# Substitutions in a minibinder against glycine cleavage system H protein

A tryptophan on one of the target's strands was the landmark of this site, with a second tryptophan in a nearby loop and many charged residues around them. The target was bacterial glycine cleavage system H protein, and the binder was a 65-residue minibinder with two helices. All structures and outcomes described here were computed, with no affinity measurements behind them.

Target sequence: METYFTKEHEWVKVKEGVAAVGITEYAAHQLGDVTFVELPQVGKQVKQFEVLAAIESVKAASDIYAPVSGKVTQVNEALDDRPEIVNEAAEEAGWIAWIEMGDTSELNGLLTREQYDEYLKGLE

Starting binder sequence: RSLNESKEERRRRLAREALPYNMKAMYERFLVELEEAKGESEEAAERVIERYERKSDIMIEFFGQ

Modelled complex:
């Protein structure tokens, strides 16, 4: 299982053509207390970097962008009842949606953990 | 829940609490997809079953500590 990141603070964990997508712990901290997650419909087709989902907090609302193209095949239904899981475990239980990838080469343009950590340093 | 829970214990607890919702939702969607696929062909039904089994294993990997 491999993990990649975007500059918009999404993470993607990839296994067997499945991309599990969420926001990073950094992004969750910047948003503050998450109050609502607008999950995509299962079956939705997205292109890389198109809006996948939306997140609302006490401070702000933000879009979540698809790190890869494909079809949404699973969404985290626990977030309907407990959106605060995103704050508490952003990169584990706080995942948003799964995408069945159409083109795995799209991962080549994404950041590794090390590159993402370096990117975060530049935002100080 | 534990008042003195470590960060890792909290993450595991949240994964355990989220898992039933997601396994149920996955299974219910699988049943719908399987019924539709059976109407198309036996081969389509087999692909739906294989996809469900793969997704089930991956879900457990994400939450199985």
């Amino acid at each position: 299982m491999e993990t990649y990141f975007t500059k918009e603070h999404e993470w993607v964990k990839v296994k067997e053509g499945v991309a599990a997508v969420g926001i990073t712990e950094y992004a969750a901290h910047q948003l503050g207390d998450v109050t609502f997650v607008e999950l995509p419909q299962v079956g939705k087709q997205v292109k890389q970097f198109e809006v996948l989902a939306a997140i609302e907090s006490v401070k702000a609302a933000s879009d979540i962008y698809a790190p890869v193209s494909g079809k949404v095949t699973q969404v985290n239904e626990a977030l309907d009842d407990r959106p605060e899981i995103v704050n508490e475990a952003a990169e584990e239980a706080g995942w948003i949606a799964w995408i069945e990838m159409g083109d795995t080469s799209e991962l080549n343009g994404l950041l590794t953990r090390e590159q993402y950590d370096e990117y975060l340093k530049g935002l100080e | 829940r534990s008042l003195n829970e470590s960060k890792e214990e909290r993450r595991r607890r949240l994964a355990r609490e989220a898992l039933p919702y997601n396994m149920k939702a996955m299974y219910e969607r699988f049943l719908v997809e399987l019924e539709e696929a059976k109407g198309e062909s036996e081969e389509a039904a087999e692909r739906v079953i294989e996809r469900y089994e793969r997704k089930s294993d991956i879900m457990i990997e994400f939450f199985g500590q």

Each candidate was made from the best design so far, called the working design, and compared with it.

## R10K+L14R

The first candidate replaced Arg10 with lysine and Leu14 with arginine, both on binder helix 1. The starting design had no reliable modelled position on the target, so their original contacts were unknown. The pair was predicted to destabilize the complex. This candidate could not be placed reliably either, leaving the loss without a structural explanation.

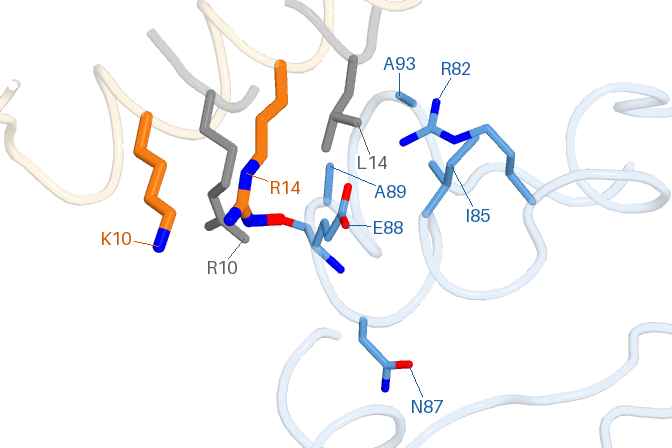
R10K+L14R near target Arg82, Ile85, Glu88 and Ala89, with old side chains in gray, new ones in orange and target residues in blue. In every panel, a dashed line is a polar contact in that particular model; some don't hold up in repeat predictions, and the text doesn't count them.

## L14I+D57R

Binder Leu14 became isoleucine, and Asp57 on helix 2 became arginine. Neither old residue had known contacts. The result was a predicted gain, and this candidate became the working design.

The binder now settled into a defined position, with Ile14 against target Ile85 and Glu88, and Arg57 in a salt bridge with target Glu16. Both nonpolar packing and a positive charge facing an acidic loop residue plausibly helped, but their contributions could not be separated.

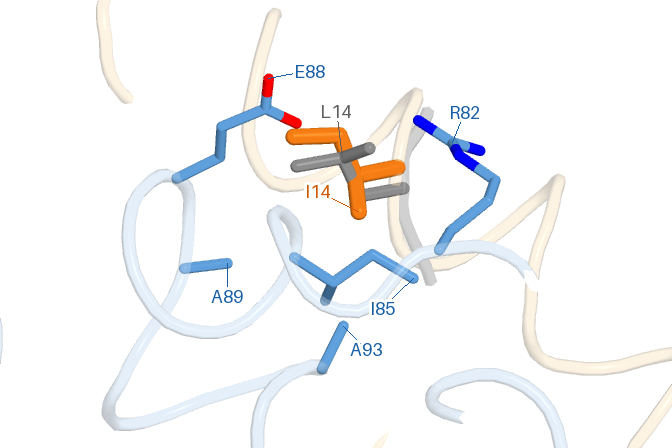
L14I beside target Arg82, Ile85, Glu88 and Ala89.

## K7R+N22L

On binder helix 1, Lys7 became arginine and Asn22 became leucine. Lys7 had no consistent partner, whereas Asn22 lay against target Asn76 and hydrogen-bonded to it and to the backbone of Glu77. A predicted loss followed, and the binding arrangement became uncertain. A leucine side chain cannot form hydrogen bonds, making N22L the likelier cause, although it was not tested alone.

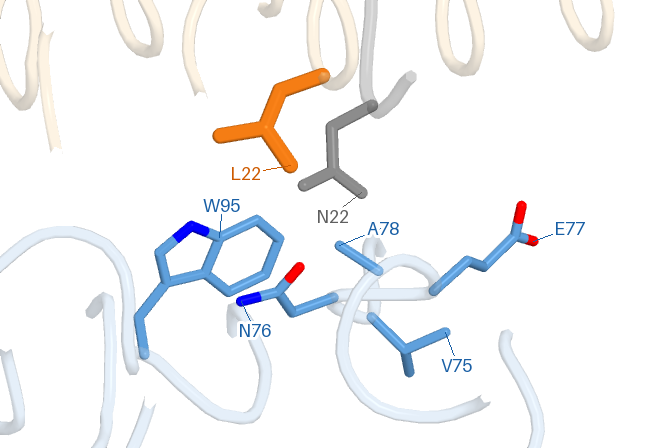
N22L among target Asn76, Glu77 and Trp95.

## M59Y

Tyrosine replaced Met59 on binder helix 2, which had rested against target Gln74 and the landmark tryptophans, Trp98 on the strand and Trp95 in the loop. The substitution was predicted to destabilize the complex. No dependable placement emerged, but a rigid ring may have fitted this surface less well than flexible methionine.

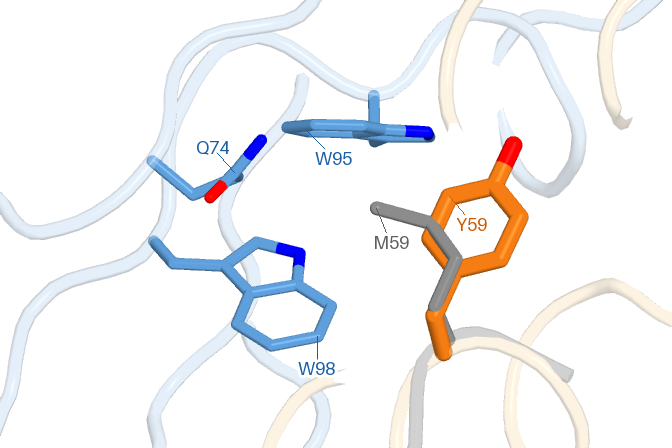
M59Y facing target Gln74, Trp95 and Trp98.

## K55T

Binder Lys55, on helix 2, had hydrogen-bonded to target Gln74 and the backbone of Thr73 while leaning on Trp98. With threonine there, predicted stability was about the same, and lysine was kept.

Thr55 still touched Trp98 but lacked the hydrogen bonds. Elsewhere, binder Arg11 met target Ala89, while binder Asn22 lost its bond to the Glu77 backbone and Met59 lost contact with Gln74. Lysine's hydrogen bonds apparently brought little net benefit, perhaps because immobilizing a long, charged side chain carries a cost.

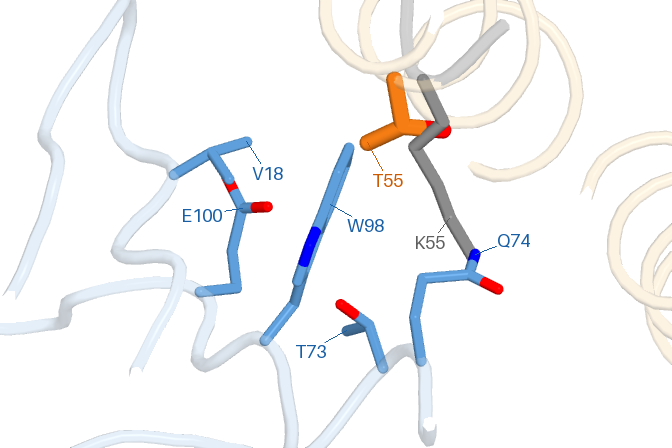
K55T beside target Thr73, Gln74 and Trp98.

## R10E

This substitution reversed the charge of Arg10 on binder helix 1, which had lain against target Glu88 in a salt bridge. Neither a gain nor a loss was predicted, so the working design stood. Glu10 found no lasting partner, suggesting that the salt bridge had been dispensable, as ion pairs exposed to water often are.

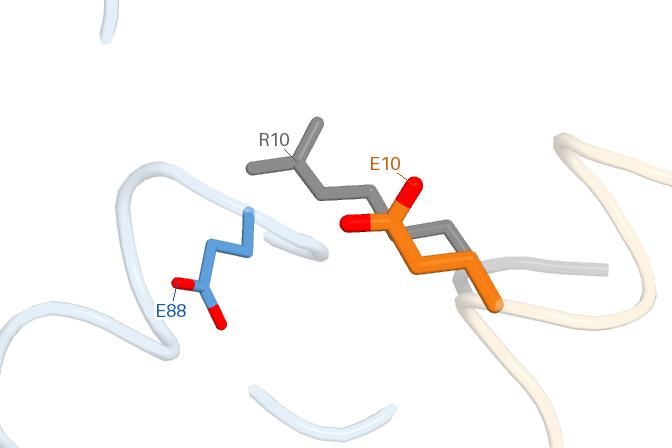
R10E with target Glu88.

## R11Y

The neighboring binder residue, Arg11, had formed a salt bridge with target Glu25. Exchanging it for tyrosine left predicted stability essentially unchanged, and arginine stayed.

Tyr11 rested on target Ala89 and Glu92, and binder Ile14 also reached Ala89. Binder Arg10 traded its salt bridge with Glu88 for a hydrogen bond to that residue's backbone. The new packing may simply have balanced the lost charge pairs.

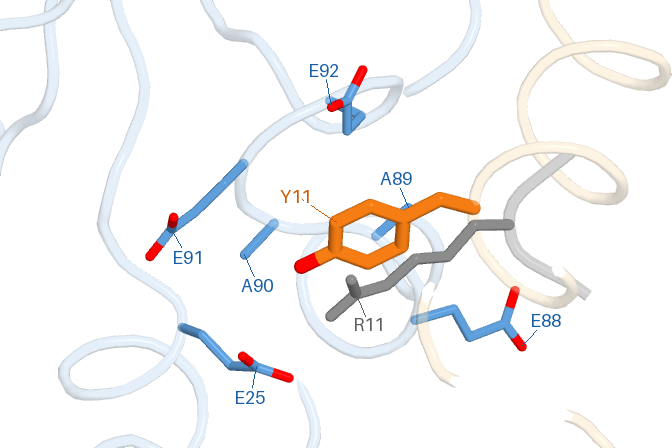
R11Y near target Glu25, Glu88, Ala89 and Glu92.

## Y21N

Tyr21 on binder helix 1 had covered Glu77 and Ala78 in a target helix. Replacing it with asparagine brought a predicted loss. The binder could no longer be positioned with confidence, so the reason remained tentative: a small polar amide was probably a poor replacement for the ring's nonpolar surface.

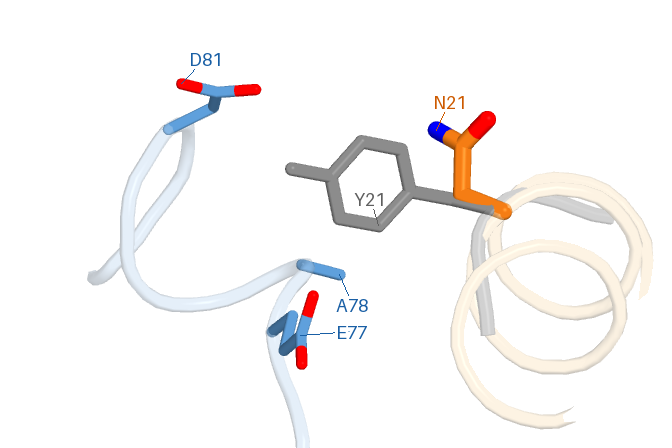
Y21N opposite target Glu77, Ala78 and Asp81.

## K55D

Aspartate replaced binder Lys55, whose partners had been target Gln74, Trp98 and the backbone of Thr73. The predicted gain was large, and K55D joined L14I+D57R in the working design.

Asp55 kept a hydrogen bond to Gln74 and contact with Trp98. Binder Arg29 gained a hydrogen bond to Gln74, Arg54 reached target Val18 and Phe63 reached target Trp11, although Met59 left Gln74. Since threonine had made little difference, removing lysine was probably not enough. A short, negatively charged hydrogen-bond acceptor may have helped both helices seat better.

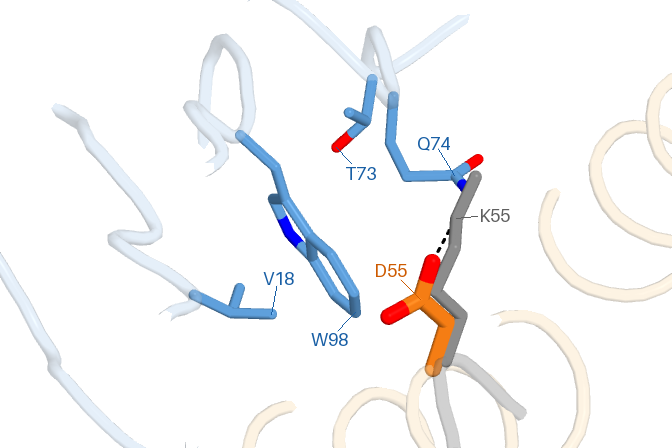
K55D beside target Val18, Thr73, Gln74 and Trp98.

## R11H

In this working design, binder Arg11 formed salt bridges with target Glu25 and Glu92 and touched Ala89. Histidine in its place was predicted to be roughly neutral and was not carried forward. His11 lay against Ala89 and Glu92 without the salt bridges. As with tyrosine, ring packing seemed to serve about as well as charge pairing.

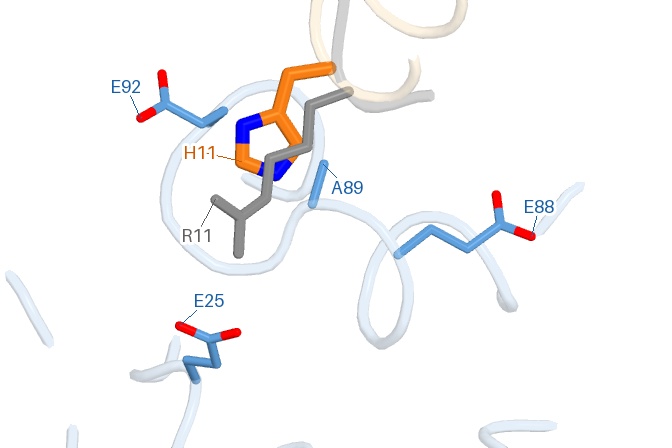
R11H near target Glu25, Ala89 and Glu92.

## Y21V

Valine replaced binder Tyr21, whose ring still lay over target Glu77 and Ala78. This was predicted to stabilize the complex, and the working design took on Y21V.

Val21 touched the same residues, and binder Ala25, one turn along the helix, now met Glu77 too. A compact nonpolar side chain probably preserved the packing while letting the helix approach more closely. The earlier loss with asparagine suggested that small size alone was insufficient.

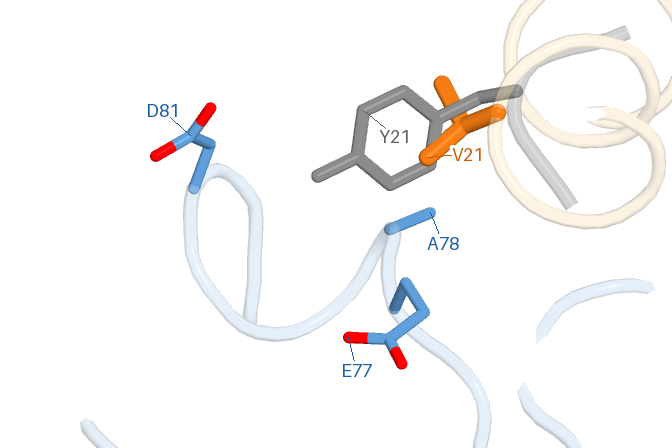
Y21V opposite target Glu77, Ala78 and Asp81.

## D55L+I58L

Two residues on binder helix 2 became leucine. Asp55 had hydrogen-bonded to target Gln74 and touched Trp98, while Ile58 had nestled against target Lys15, Val18 and Trp98. Together the substitutions gave a predicted loss.

Leu55 kept only the Trp98 contact, and Leu58 added Glu16 to isoleucine's partners. Binder Arg54 lost its packing against Glu16 and Val18, and binder Glu61 came near the like-charged Glu16. Losing the Gln74 bond was a plausible cause, though the altered branching at position 58 could also have mattered.

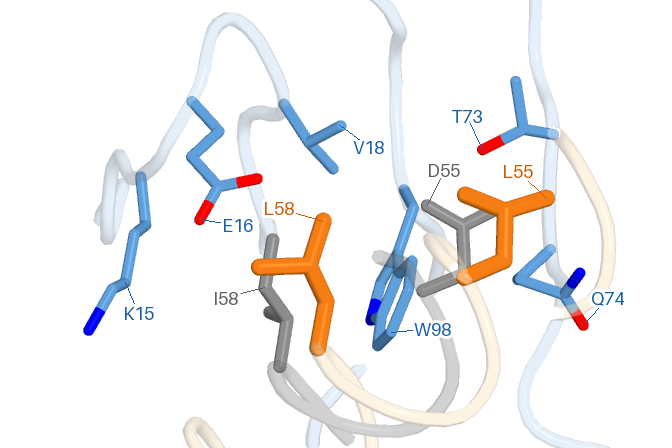
D55L+I58L with target Lys15, Glu16, Val18, Gln74 and Trp98.

## M59W

Binder Met59, now resting on target Trp95 and Trp98, was changed to tryptophan. The substitution was predicted to destabilize the complex severely.

Trp59 touched both tryptophans, but its surroundings shifted. Binder Asn22 lost contact with Trp95, Phe63 with Ala20, and Arg54 lost its hydrogen bond to the Glu16 backbone. New contacts from binder Glu61 to target Met1 and from Phe62 to Trp98 evidently did not compensate. Taken with M59Y, this suggested too little room for a bulky ring.

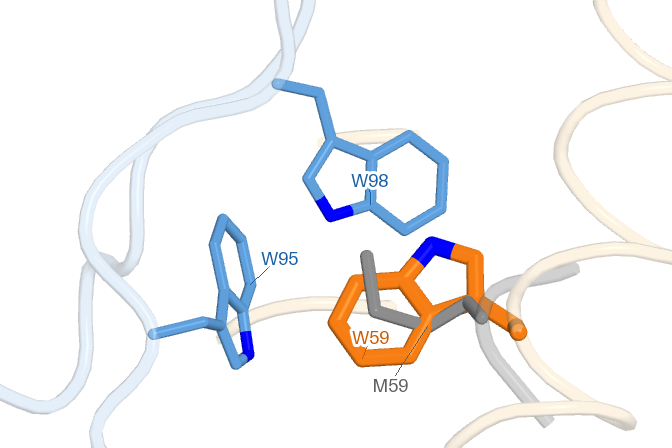
M59W against target Trp95 and Trp98.

## E61D

Glu61 on binder helix 2 had lain alongside target Lys15 in a salt bridge. Shortening it to aspartate made no appreciable predicted difference, and glutamate was retained. Asp61 no longer held any persistent contact, so this salt bridge near the helix end probably contributed little.

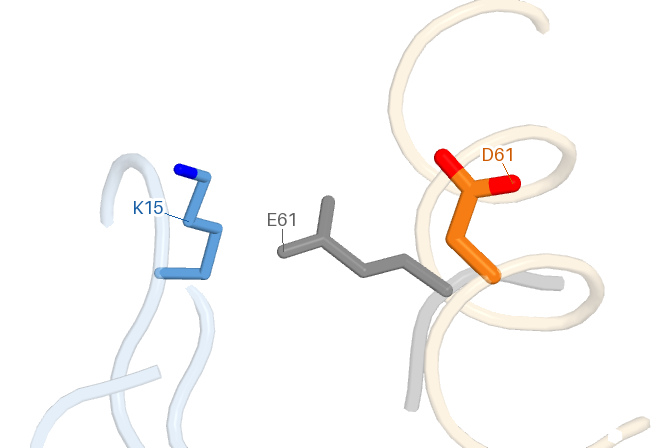
E61D with target Lys15.

## R10Y+I14E

Binder Arg10, which by now only grazed target Glu88, became tyrosine. Binder Ile14, which sat against target Ile85 and Glu88, became glutamate. The outcome was a predicted loss.

Tyr10 leaned on Glu88 and Glu14 formed a salt bridge with target Arg82, while binder Phe62 lost contact with Lys15. Position 10 had already tolerated a charge reversal, so the loss of nonpolar packing at position 14 was the likelier, though unproven, cause.

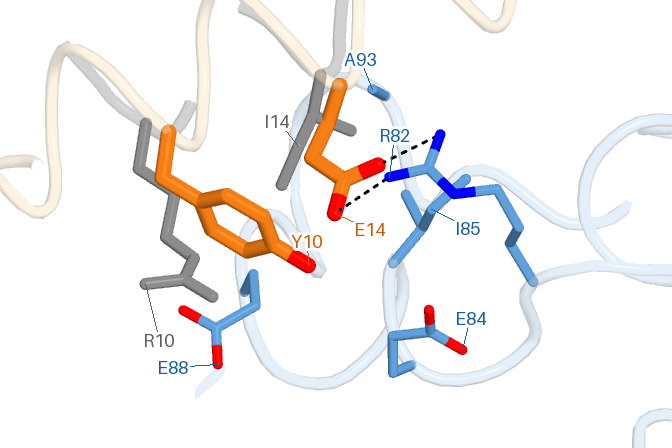
R10Y+I14E near target Arg82, Ile85 and Glu88.

## R10E+E42P

Glutamate replaced binder Arg10, with its glancing contact to target Glu88, and proline replaced Glu42 on helix 2, which had no regular target partner. Predicted stability hardly moved, and neither substitution was kept.

Glu10 sat near the like-charged Glu88, and Pro42 stayed out of the interface. Proline often disrupts helices, but may have been tolerated because it lay near the start of this one.

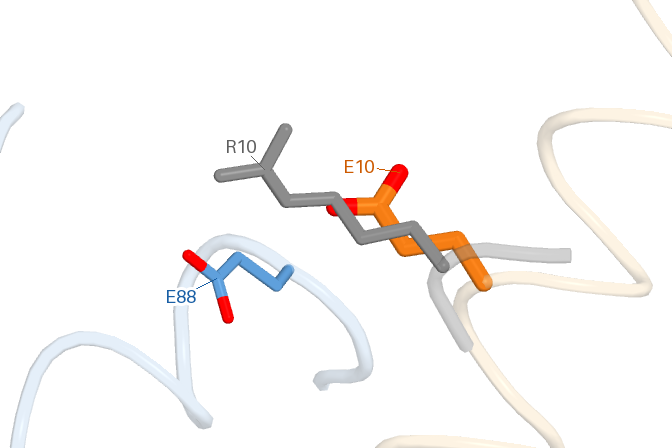
R10E next to target Glu88.

## F63Y

Phe63, near the end of binder helix 2, had been cradled by target Trp11, Ala20, Glu92, Trp95 and Trp98. Adding a hydroxyl to make tyrosine was predicted to destabilize the complex.

Tyr63 touched target Ala93 and hydrogen-bonded to Trp95, while binder Phe62 left Lys15 for Trp11, Glu92 and Trp95. The largely nonpolar pocket apparently accommodated the hydroxyl poorly, forcing the two binder rings to rearrange.

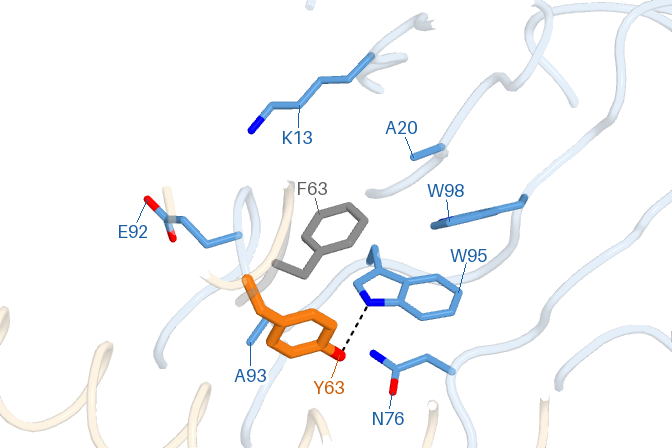
F63Y among target Ala20, Glu92, Ala93, Trp95 and Trp98.

## E17L

Glu17 on binder helix 1 had formed a salt bridge with target Arg82. Leucine in its place produced a predicted loss.

Leu17 had no stable partner. Binder Arg11 also lost its salt bridge with Glu25, and Ile14 its contact with Ile85. Binder Arg13 moved away from the like-charged Arg82 and Ile58 reached target Met1, but this was evidently not enough. Glu17 may have held this stretch of helix against the target.

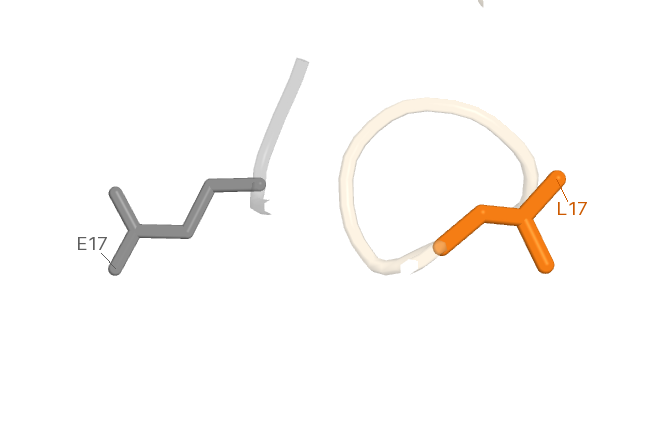
E17L with the old binder overlaid on the new pose and no target residue near enough to be drawn.

## The final design

The best design overall carried L14I+Y21V+K55D+D57R. It showed a large predicted gain over the start and had a confidently modelled interface.

Final binder sequence: RSLNESKEERRRRIAREALPVNMKAMYERFLVELEEAKGESEEAAERVIERYERDSRIMIEFFGQ

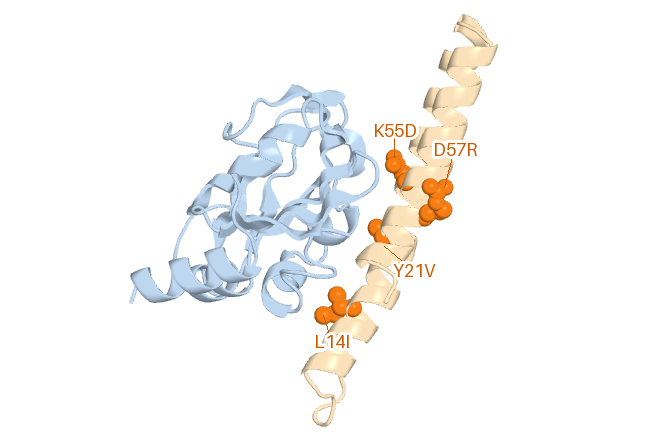
The whole final complex, with the target in pale blue, the binder in pale orange and the side chains changed by L14I+Y21V+K55D+D57R as orange spheres.

## What this target wanted from a binder

On binder helix 2, the predictions favored a closely fitted nonpolar core. Ile58 lay against target Val18 and Trp98, flexible Met59 against Trp95 and Trp98, and Phe63 in the pocket lined by Trp11, Ala20 and those same tryptophans. Beside this core they favored aspartate at position 55, hydrogen-bonded to target Gln74. Arg57 supplied a positive charge opposite target Glu16, although it was assessed only together with Ile14.

On helix 1, the predictions favored compact nonpolar side chains at position 21, against target Glu77 and Ala78, and probably at position 14, against Ile85. They also favored an acid at position 17 for target Arg82, and probably a hydrogen-bonding amide at position 22 for Asn76 and the Glu77 backbone. Binder positions 10, 11, 42 and 61 appeared tolerant, so salt bridges were far from equal in predicted value.

The predictions argued against large rings at binder position 59, a hydroxyl on the ring at 63, a small polar amide at 21 and loss of the acid at 17. Less certainly, because the evidence came from paired substitutions, they also argued against a charge at 14 and leucine at 22 or 55.